Q: The target is the FAD:protein FMN transferase from Actinomycetes.

Target sequence: MTVRHVEPAMGTVFSIVADVGDGIPAAVARLHAIDAKFSTYRDDSPVSRMARGEAVERDPEIAEVLRRCAEVEADTAGAFTAYPAGRLDPSGWVKGWAIEEADRLLTAAGSRNHLIVGGGDVQARGEAELGRPWTIGVTDPLHPDRYAALVTGRDFAVATSGTAERGAHIIDPATAEPATGFASVTLIGARIAHTDAYATAVFAMGPERGMEWAEERAGFEAYAVLPDGTTVETAGFARYLAG

Starting binder: MDRDRSRIRRRGEYKIGDNEVEIVIYSSGDDDPLRATIFIFDPGVVFVPPFPSEDPEELERRAIAFVKEFLR

Folding the sequences together gives this model.
Amino acid sequence: MTVRHVEPAMGTVFSIVADVGDGIPAAVARLHAIDAKFSTYRDDSPVSRMARGEAVERDPEIAEVLRRCAEVEADTAGAFTAYPAGRLDPSGWVKGWAIEEADRLLTAAGSRNHLIVGGGDVQARGEAELGRPWTIGVTDPLHPDRYAALVTGRDFAVATSGTAERGAHIIDPATAEPATGFASVTLIGARIAHTDAYATAVFAMGPERGMEWAEERAGFEAYAVLPDGTTVETAGFARYLAG
Amino acid sequence: MDRDRSRIRRRGEYKIGDNEVEIVIYSSGDDDPLRATIFIFDPGVVFVPPFPSEDPEELERRAIAFVKEFLR
């Protein structure tokens, strides 16, 4: 039987659906521990203190997160950064990574079929039911009562950037201004941390650079809605479309 | 701006046709628009629609209508 859990954390809500729920308490504790350490909105978090230039005791986990952010920054020629607008903010990596940590803990506790949603970002494992993959709706940012596409998969991740959450928060690093070329970008990949960070990077690059980058990045496909309602997708995106 | 507290504003379970559905409506912070996560548990479909609303009851009605249209 399916077990469900909904947990507010990290400025969003995490929804978990799993065939085995034994890992849920550990996953929930992990989400809150990550929030306490990495929140840019809690003044006492180590990351917030580092962002203010305070001396913070070395933490291997923070170092690893920053190393991952640097890798994604290099992969995207600076379009993703842990220093948006010049201030330390690794949240573009941390939310997806938190979902992967929850995924790991569910799996370690015996779950083979589960879905984790955090703030519109999704990691899926196994099947939704015997013989049926998971189906994830790609919403239309310009017509919120409709979906733009349905995608399916078993062990995959879906991330969307540019939904109307908190205004124009993604900065084009080339101009230091809010990126405006997309209404939304949805990426599909194997693991949500990279998929989410790359979705942010593609959004920041804009339609020409971003879609070209996504087309050439092995293991990822992209679907985007432009402000005028035009849609663009990578050549392989259609492989994920549900009938 | 205080963004350290997300909260569930409404959560409901529904039977729409033959489908079990869960709708979770939440906010990321006091000034942030409400959002919804929709699960349709057979065939395991999830939606996170960007409904712009400050009224949880309105958003719930829109989410239910969305699911009814999807299942039609």

A: Every structure and outcome here is computed, not measured.

Q: The first design changes binder arginine 11 to leucine and proline 52 to isoleucine. What happens?

A: The prediction stays about level, so the starting binder remains the template. In the first strand, Leu11 rests against target Val6 as arginine did, suggesting the charge is dispensable. Loop residue Ile52 gives up only a faint contact with target Pro144.

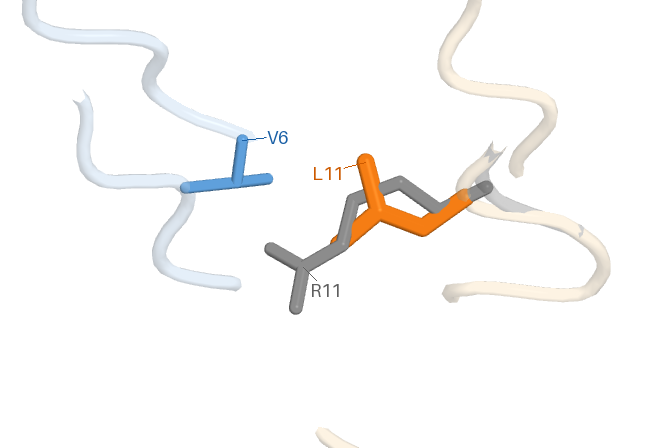
Arginine 11 to leucine by target Val6, with the old side chain gray, the new one orange and the target blue. Each close-up shows one of several predicted models, with close polar atoms joined by dashes; the text goes by what most predictions agree on, which may be fewer bonds.

Q: What about arginine 35 to asparagine with arginine 62 to isoleucine?

A: This design comes out behind in the prediction. Arg35, in the third strand, lay against target Glu165, and helical Arg62 formed a salt bridge with target Asp145. Neither shorter, neutral replacement keeps a steady contact, so these acidic sites may favor long, positive partners.

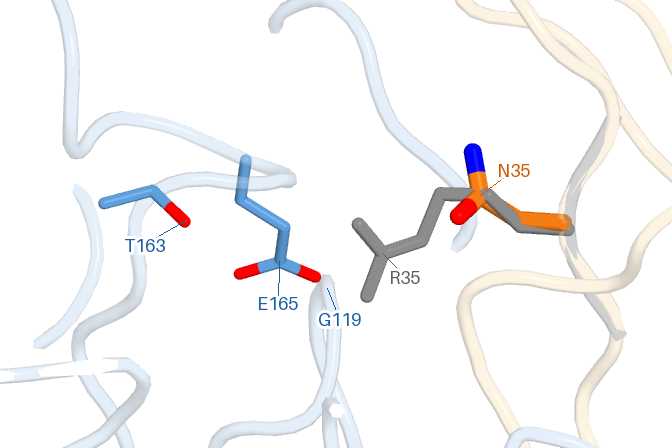
Arginine 35 to asparagine, with target Gly119, Thr163 and Glu165.

Q: And phenylalanine 41 to tryptophan with proline 49 to arginine, both in loops?

A: Predicted binding hardly moves. Trp41 keeps target Arg4 and adds Val17, while Arg49 hydrogen-bonds to the backbone of target Pro144 and Arg146, where proline made only glancing contact. Binder Ser6 loses its hold on target Gly11 and Thr12, perhaps offsetting those gains.

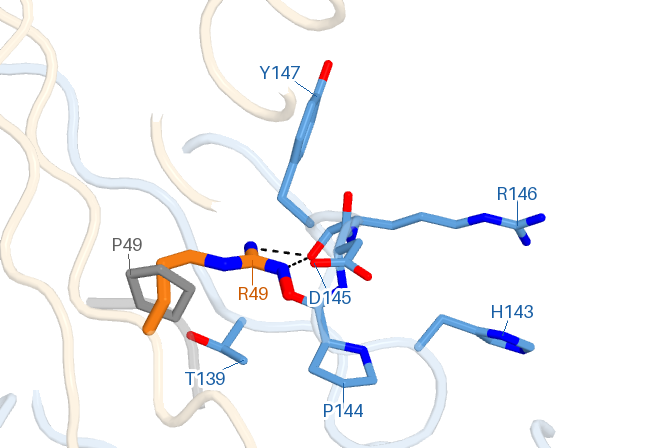
Proline 49 to arginine beside target Thr139 and the stretch from His143 to Tyr147.

Q: How does aspartate 4 to isoleucine fare with valine 45 to glutamine?

A: The modelled interaction gets much weaker. Loop residue 4 moves from target Tyr41 to Arg166, and residue 45, in the fourth strand, from target Thr135 to Trp134. Binder Val46 loses its backbone hydrogen bond with Thr135. Valine favors strands, so replacing it may loosen this pairing.

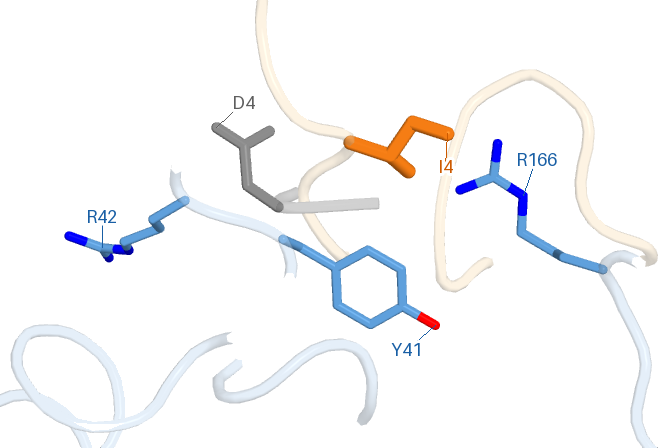
Aspartate 4 to isoleucine, with target Tyr41, Arg42 and Arg166.

Q: Suppose valine 24 goes to arginine and valine 45 to serine?

A: Binding is far less likely, by the model, which cannot place the binder reliably. Val24, in the second strand, met target Val6, and Val45 met target Thr135. A charge on that nonpolar patch or a poorer strand former could be responsible, but there are no dependable new contacts to tell.

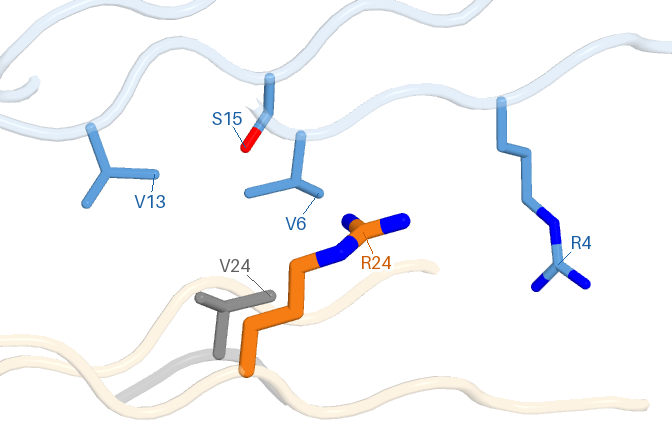
Valine 24 to arginine, with target Arg4, Val6, Val13 and Ser15.

Q: What of serine 28 to lysine and aspartate 32 to glutamate, in one loop?

A: The pair is expected to hurt. Ser28 hydrogen-bonded to target Glu165 and the Gly11 backbone, whereas lysine bonds only to the Glu165 backbone. Residue 32 leaves target Arg166 and just grazes Glu165. Longer side chains may fit this loop poorly.

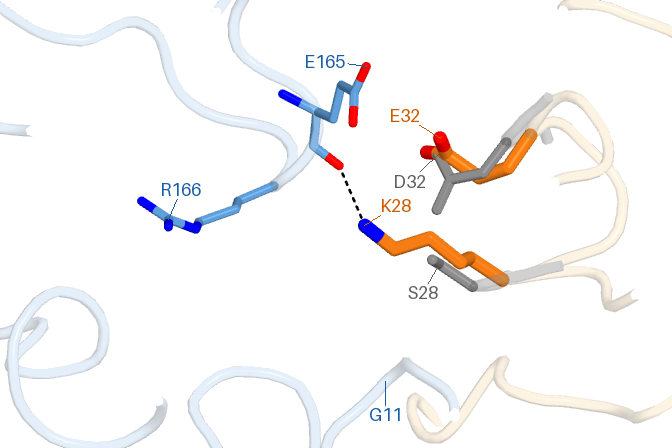
Serine 28 to lysine and aspartate 32 to glutamate, near target Gly11, Glu165 and Arg166.

Q: Next, arginine 7 to leucine and phenylalanine 47 to threonine?

A: This is predicted to weaken binding sharply. Loop residue Leu7 gains contact with target Pro8, Gly11 and Thr12. In the fourth strand, however, Phe47 lay against target Gly137, Tyr147 and Leu150. Threonine offers hydrogen bonds to Gly137 and Thr139 instead, probably poor compensation for the ring's nonpolar surface.

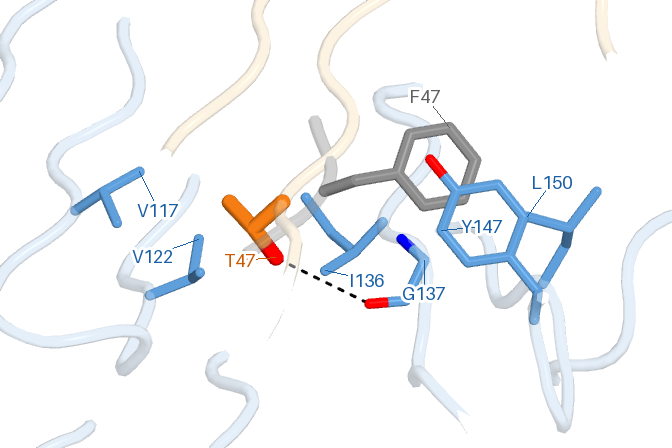
Phenylalanine 47 to threonine among target residues including Gly137, Tyr147 and Leu150.

Q: And glutamate 22 to valine with glycine 44 to glutamate?

A: The model makes binding less likely. Second-strand Glu22 loses its salt bridge with target Arg4, and binder Glu13 loses its own too. Glu44, in the fourth strand, presses on target Ala128 and Trp134, which glycine only brushed, possibly putting a charge in unwelcoming surroundings.

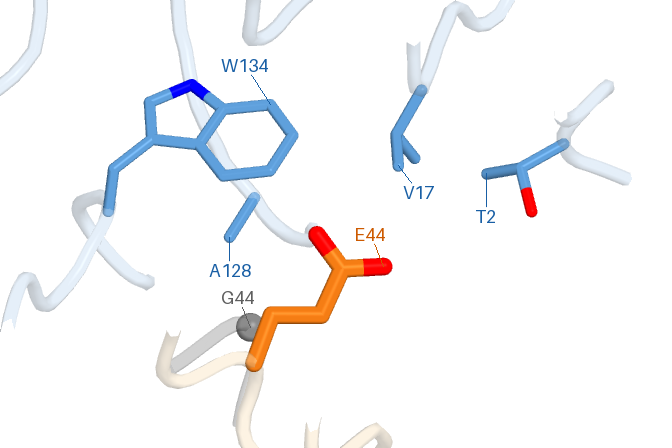
Glycine 44 to glutamate, with target Thr2, Val17, Ala128 and Trp134.

Q: What follows from valine 46 to leucine and phenylalanine 51 to glycine?

A: The design falls far behind in the prediction. Leu46 preserves the fourth strand's backbone bonds and adds target Val117 to Leu115 and Ile136. Gly51 loses the ring's contact with target Pro144, and binder Arg62 loses its salt bridge. Glycine may leave the loop too flexible, though leucine could share the blame.

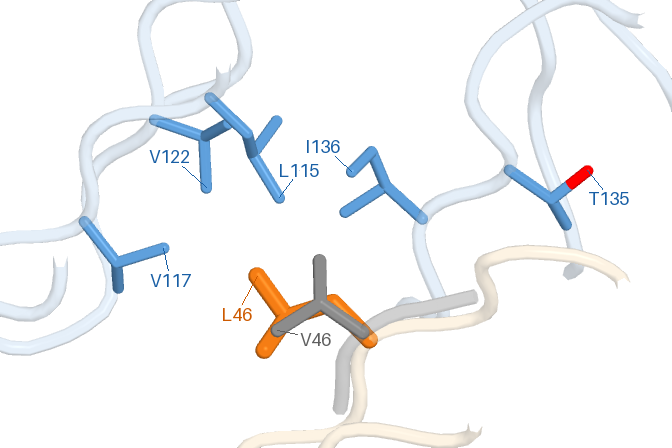
Valine 46 to leucine, with target Leu115, Val117, Val122, Thr135 and Ile136.

Q: How about phenylalanine 51 to glutamate with phenylalanine 66 to tyrosine?

A: The modelled interaction weakens. Glu51 still meets target Pro144. Helical Tyr66 hydrogen-bonds to the target's Arg146 backbone but leaves Tyr147. Binder Arg62 again parts from target Asp145, so Phe51 may help organize this region.

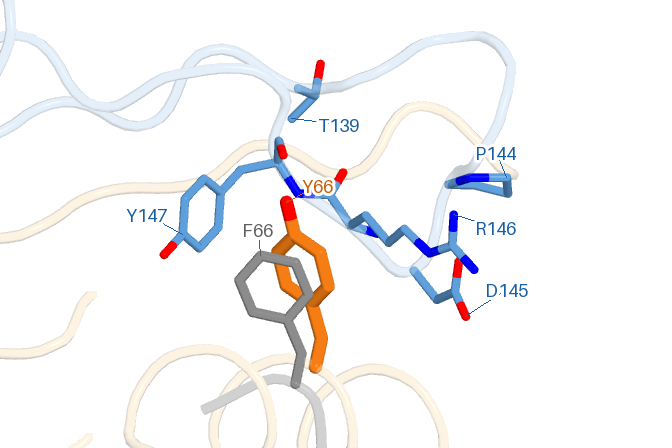
Phenylalanine 66 to tyrosine, with target Thr139 and Pro144 through Tyr147.

Q: What do isoleucine 8 to tryptophan and valine 46 to phenylalanine do?

A: They are expected to hurt. Loop residue Trp8 adds target Glu7 and Val13 to Val6 and Pro8. Phe46 keeps its backbone bonds but trades target Leu115 and Ile136 for Ser15 and Val117. The ring may be too large for valine's site.

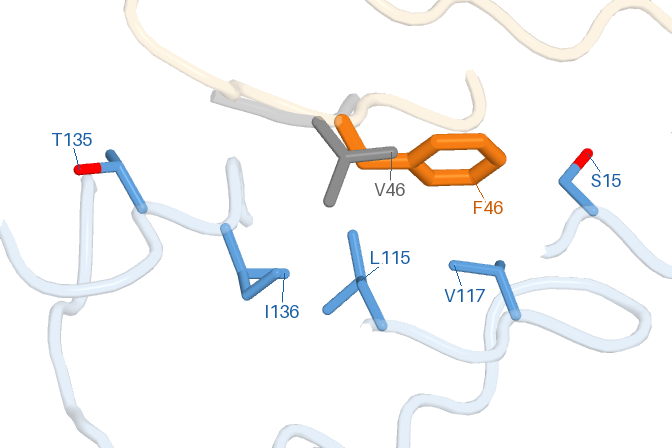
Valine 46 to phenylalanine, with target Ser15, Leu115, Val117, Thr135 and Ile136.

Q: And arginine 7 to threonine with glutamate 22 to methionine?

A: The model sees little difference. Thr7 drops a marginal contact with target Pro8. Met22 forgoes the salt bridge but lies along target Arg4 and Val6, suggesting that a long nonpolar chain can stand in for the charge.

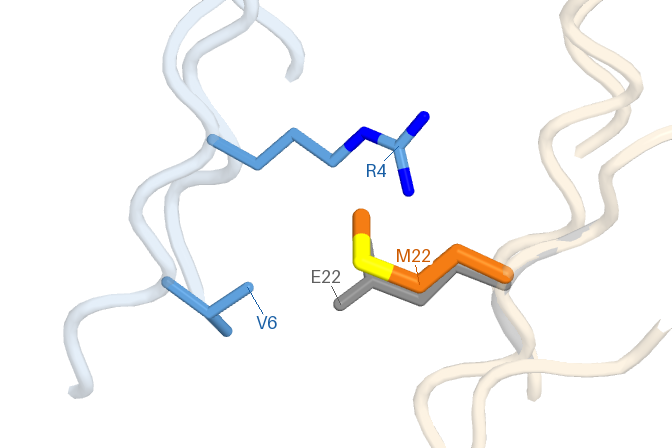
Glutamate 22 to methionine beside target Arg4 and Val6.

Q: What about valine 45 to glycine and phenylalanine 70 to leucine?

A: Predicted binding becomes much weaker. Gly45 loses target Thr135, and binder Val46 again loses its backbone bond there. In the helix, residue 70 shifts from target Tyr147 and Leu150 to Asp145 and Arg146. Every replacement of Val45 so far accompanies a large drop, though always alongside another substitution.

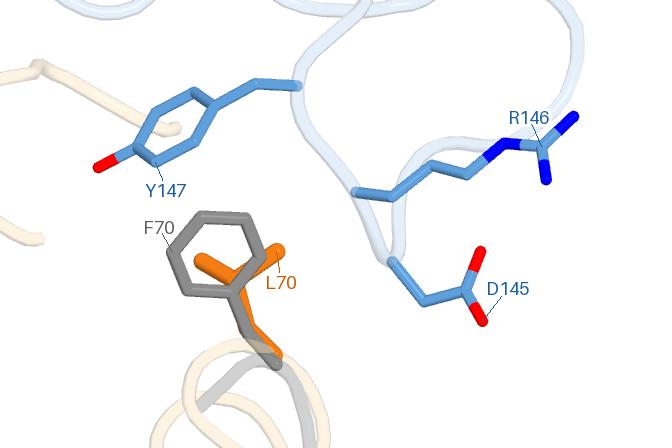
Phenylalanine 70 to leucine by target Asp145, Arg146 and Tyr147, with the old binder overlaid on the new pose.

Q: Now arginine 3 to lysine and serine 28 to asparagine?

A: The design roughly ties with the template in the prediction. Loop residue 3 lets go of target Tyr41, and Asn28 replaces serine's hydrogen bonds with one to target Thr12. A small polar side chain seems sufficient there.

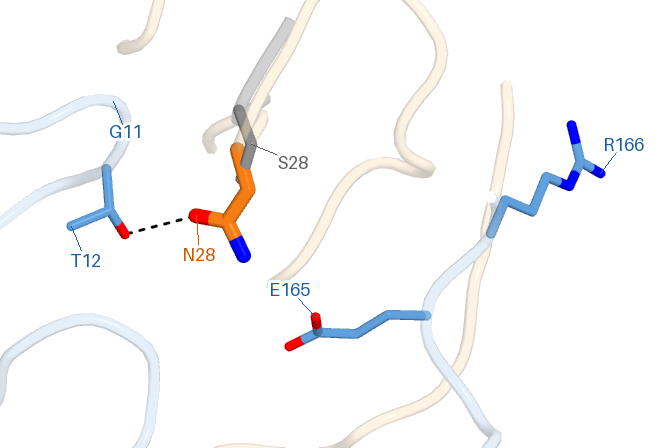
Serine 28 to asparagine, with target Gly11, Thr12, Glu165 and Arg166.

Q: And serine 28 to leucine with phenylalanine 41 to leucine?

A: Binding is less likely, by the model. Leu28 touches target Thr12 and Glu165 and bonds to Arg166 through its backbone, but its side chain cannot hydrogen-bond, which may be the cost. Leu41 keeps target Arg4 with a smaller surface. The starting binder is still the template.

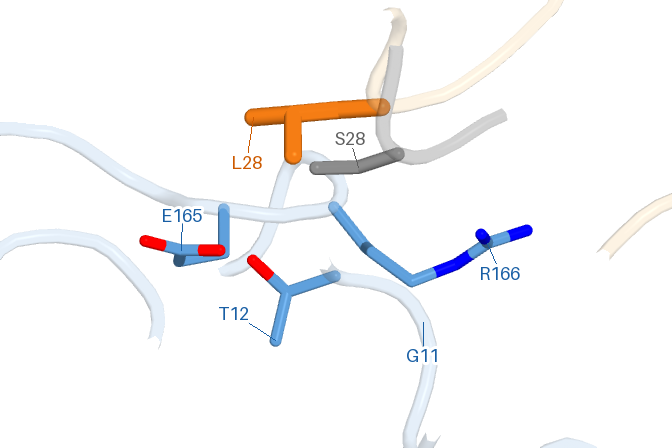
Serine 28 to leucine, with target Gly11, Thr12, Glu165 and Arg166.

Q: What comes of arginine 11 to alanine and proline 50 to glutamate?

A: This design comes out ahead in the prediction and becomes the template. Ala11 gives up target Val6. Loop residue 50 moves from target Thr139 to Ala164, and binder Val48 gains a backbone hydrogen bond to Thr139. Removing proline may let the loop settle, but that bond also appears in designs that do not improve, so the contacts leave the gain unexplained.

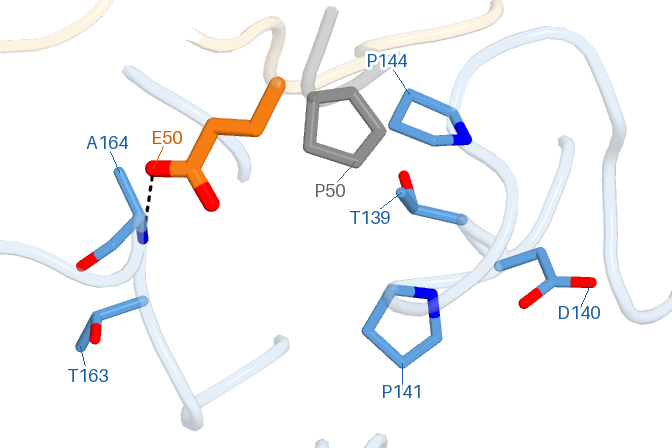
Proline 50 to glutamate among target residues including Thr139, Pro144 and Ala164.

Q: On that template, what about proline 33 to arginine and proline 43 to serine?

A: These loop substitutions are predicted to strengthen binding, and both are kept. Arg33 touches target Ala164 as proline did, while Ser43 only skims target Arg132 and Pro133. Binder Ser28, Gly29 and Asp30 gain contacts with target Thr12, Gly11 and Tyr41, respectively. Binder Asp42 loses a salt bridge with target Arg132 but escapes the like charge of Glu129. Freer loops may explain this, though neither substitution can be credited alone.

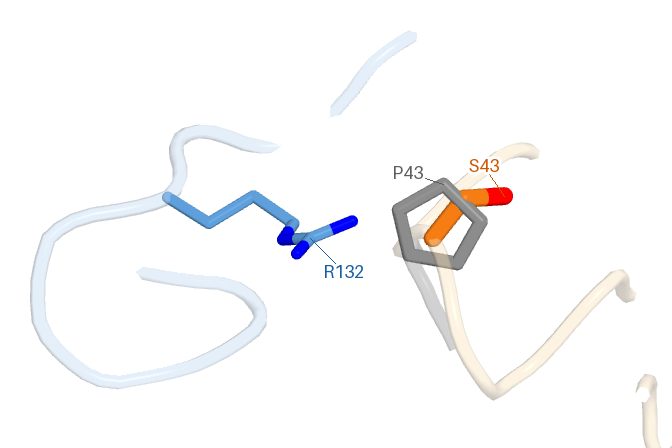
Proline 43 to serine beside target Arg132.

Q: Which design is best overall?

A: The last, which is predicted to bind better than the start, with a confidently modelled interface. It carries arginine 11 to alanine, proline 33 to arginine, proline 43 to serine and proline 50 to glutamate.

Final binder: MDRDRSRIRRAGEYKIGDNEVEIVIYSSGDDDRLRATIFIFDSGVVFVPEFPSEDPEELERRAIAFVKEFLR

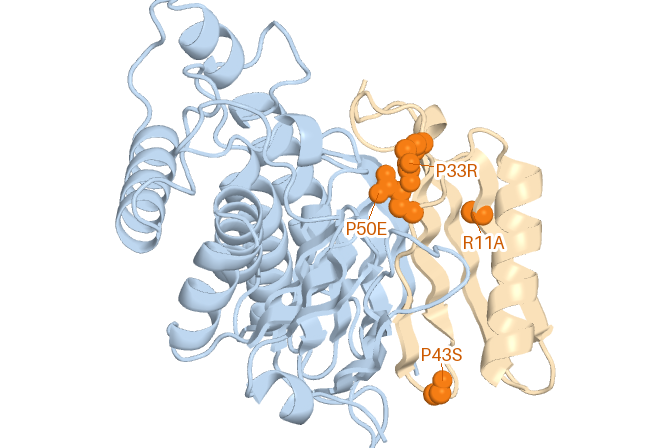
The final complex, with the target pale blue, the binder pale orange and the changed side chains as orange spheres.

Q: What does this target want from a binder?

A: The predictions favor a strand paired with target Thr135 and Gly137, carrying valines at binder positions 45 and 46. Phenylalanines at 47, 66 and 70 cover the target patch around Tyr147 and Leu150, another at 51 meets target Pro144, and binder Val24 faces target Val6. Arginines at 35 and 62 suit target Glu165 and Asp145. Position 28 appears to need a small polar side chain, 22 a glutamate or methionine, and 41 an aromatic ring, while loop positions 33, 43 and 50 can do without proline.

Since substitutions come in pairs, each preference is an inference. The predictions argue against replacing Val45, enlarging Val46, removing the interface rings or putting charges at 24 and 44, even when new contacts appear in exchange.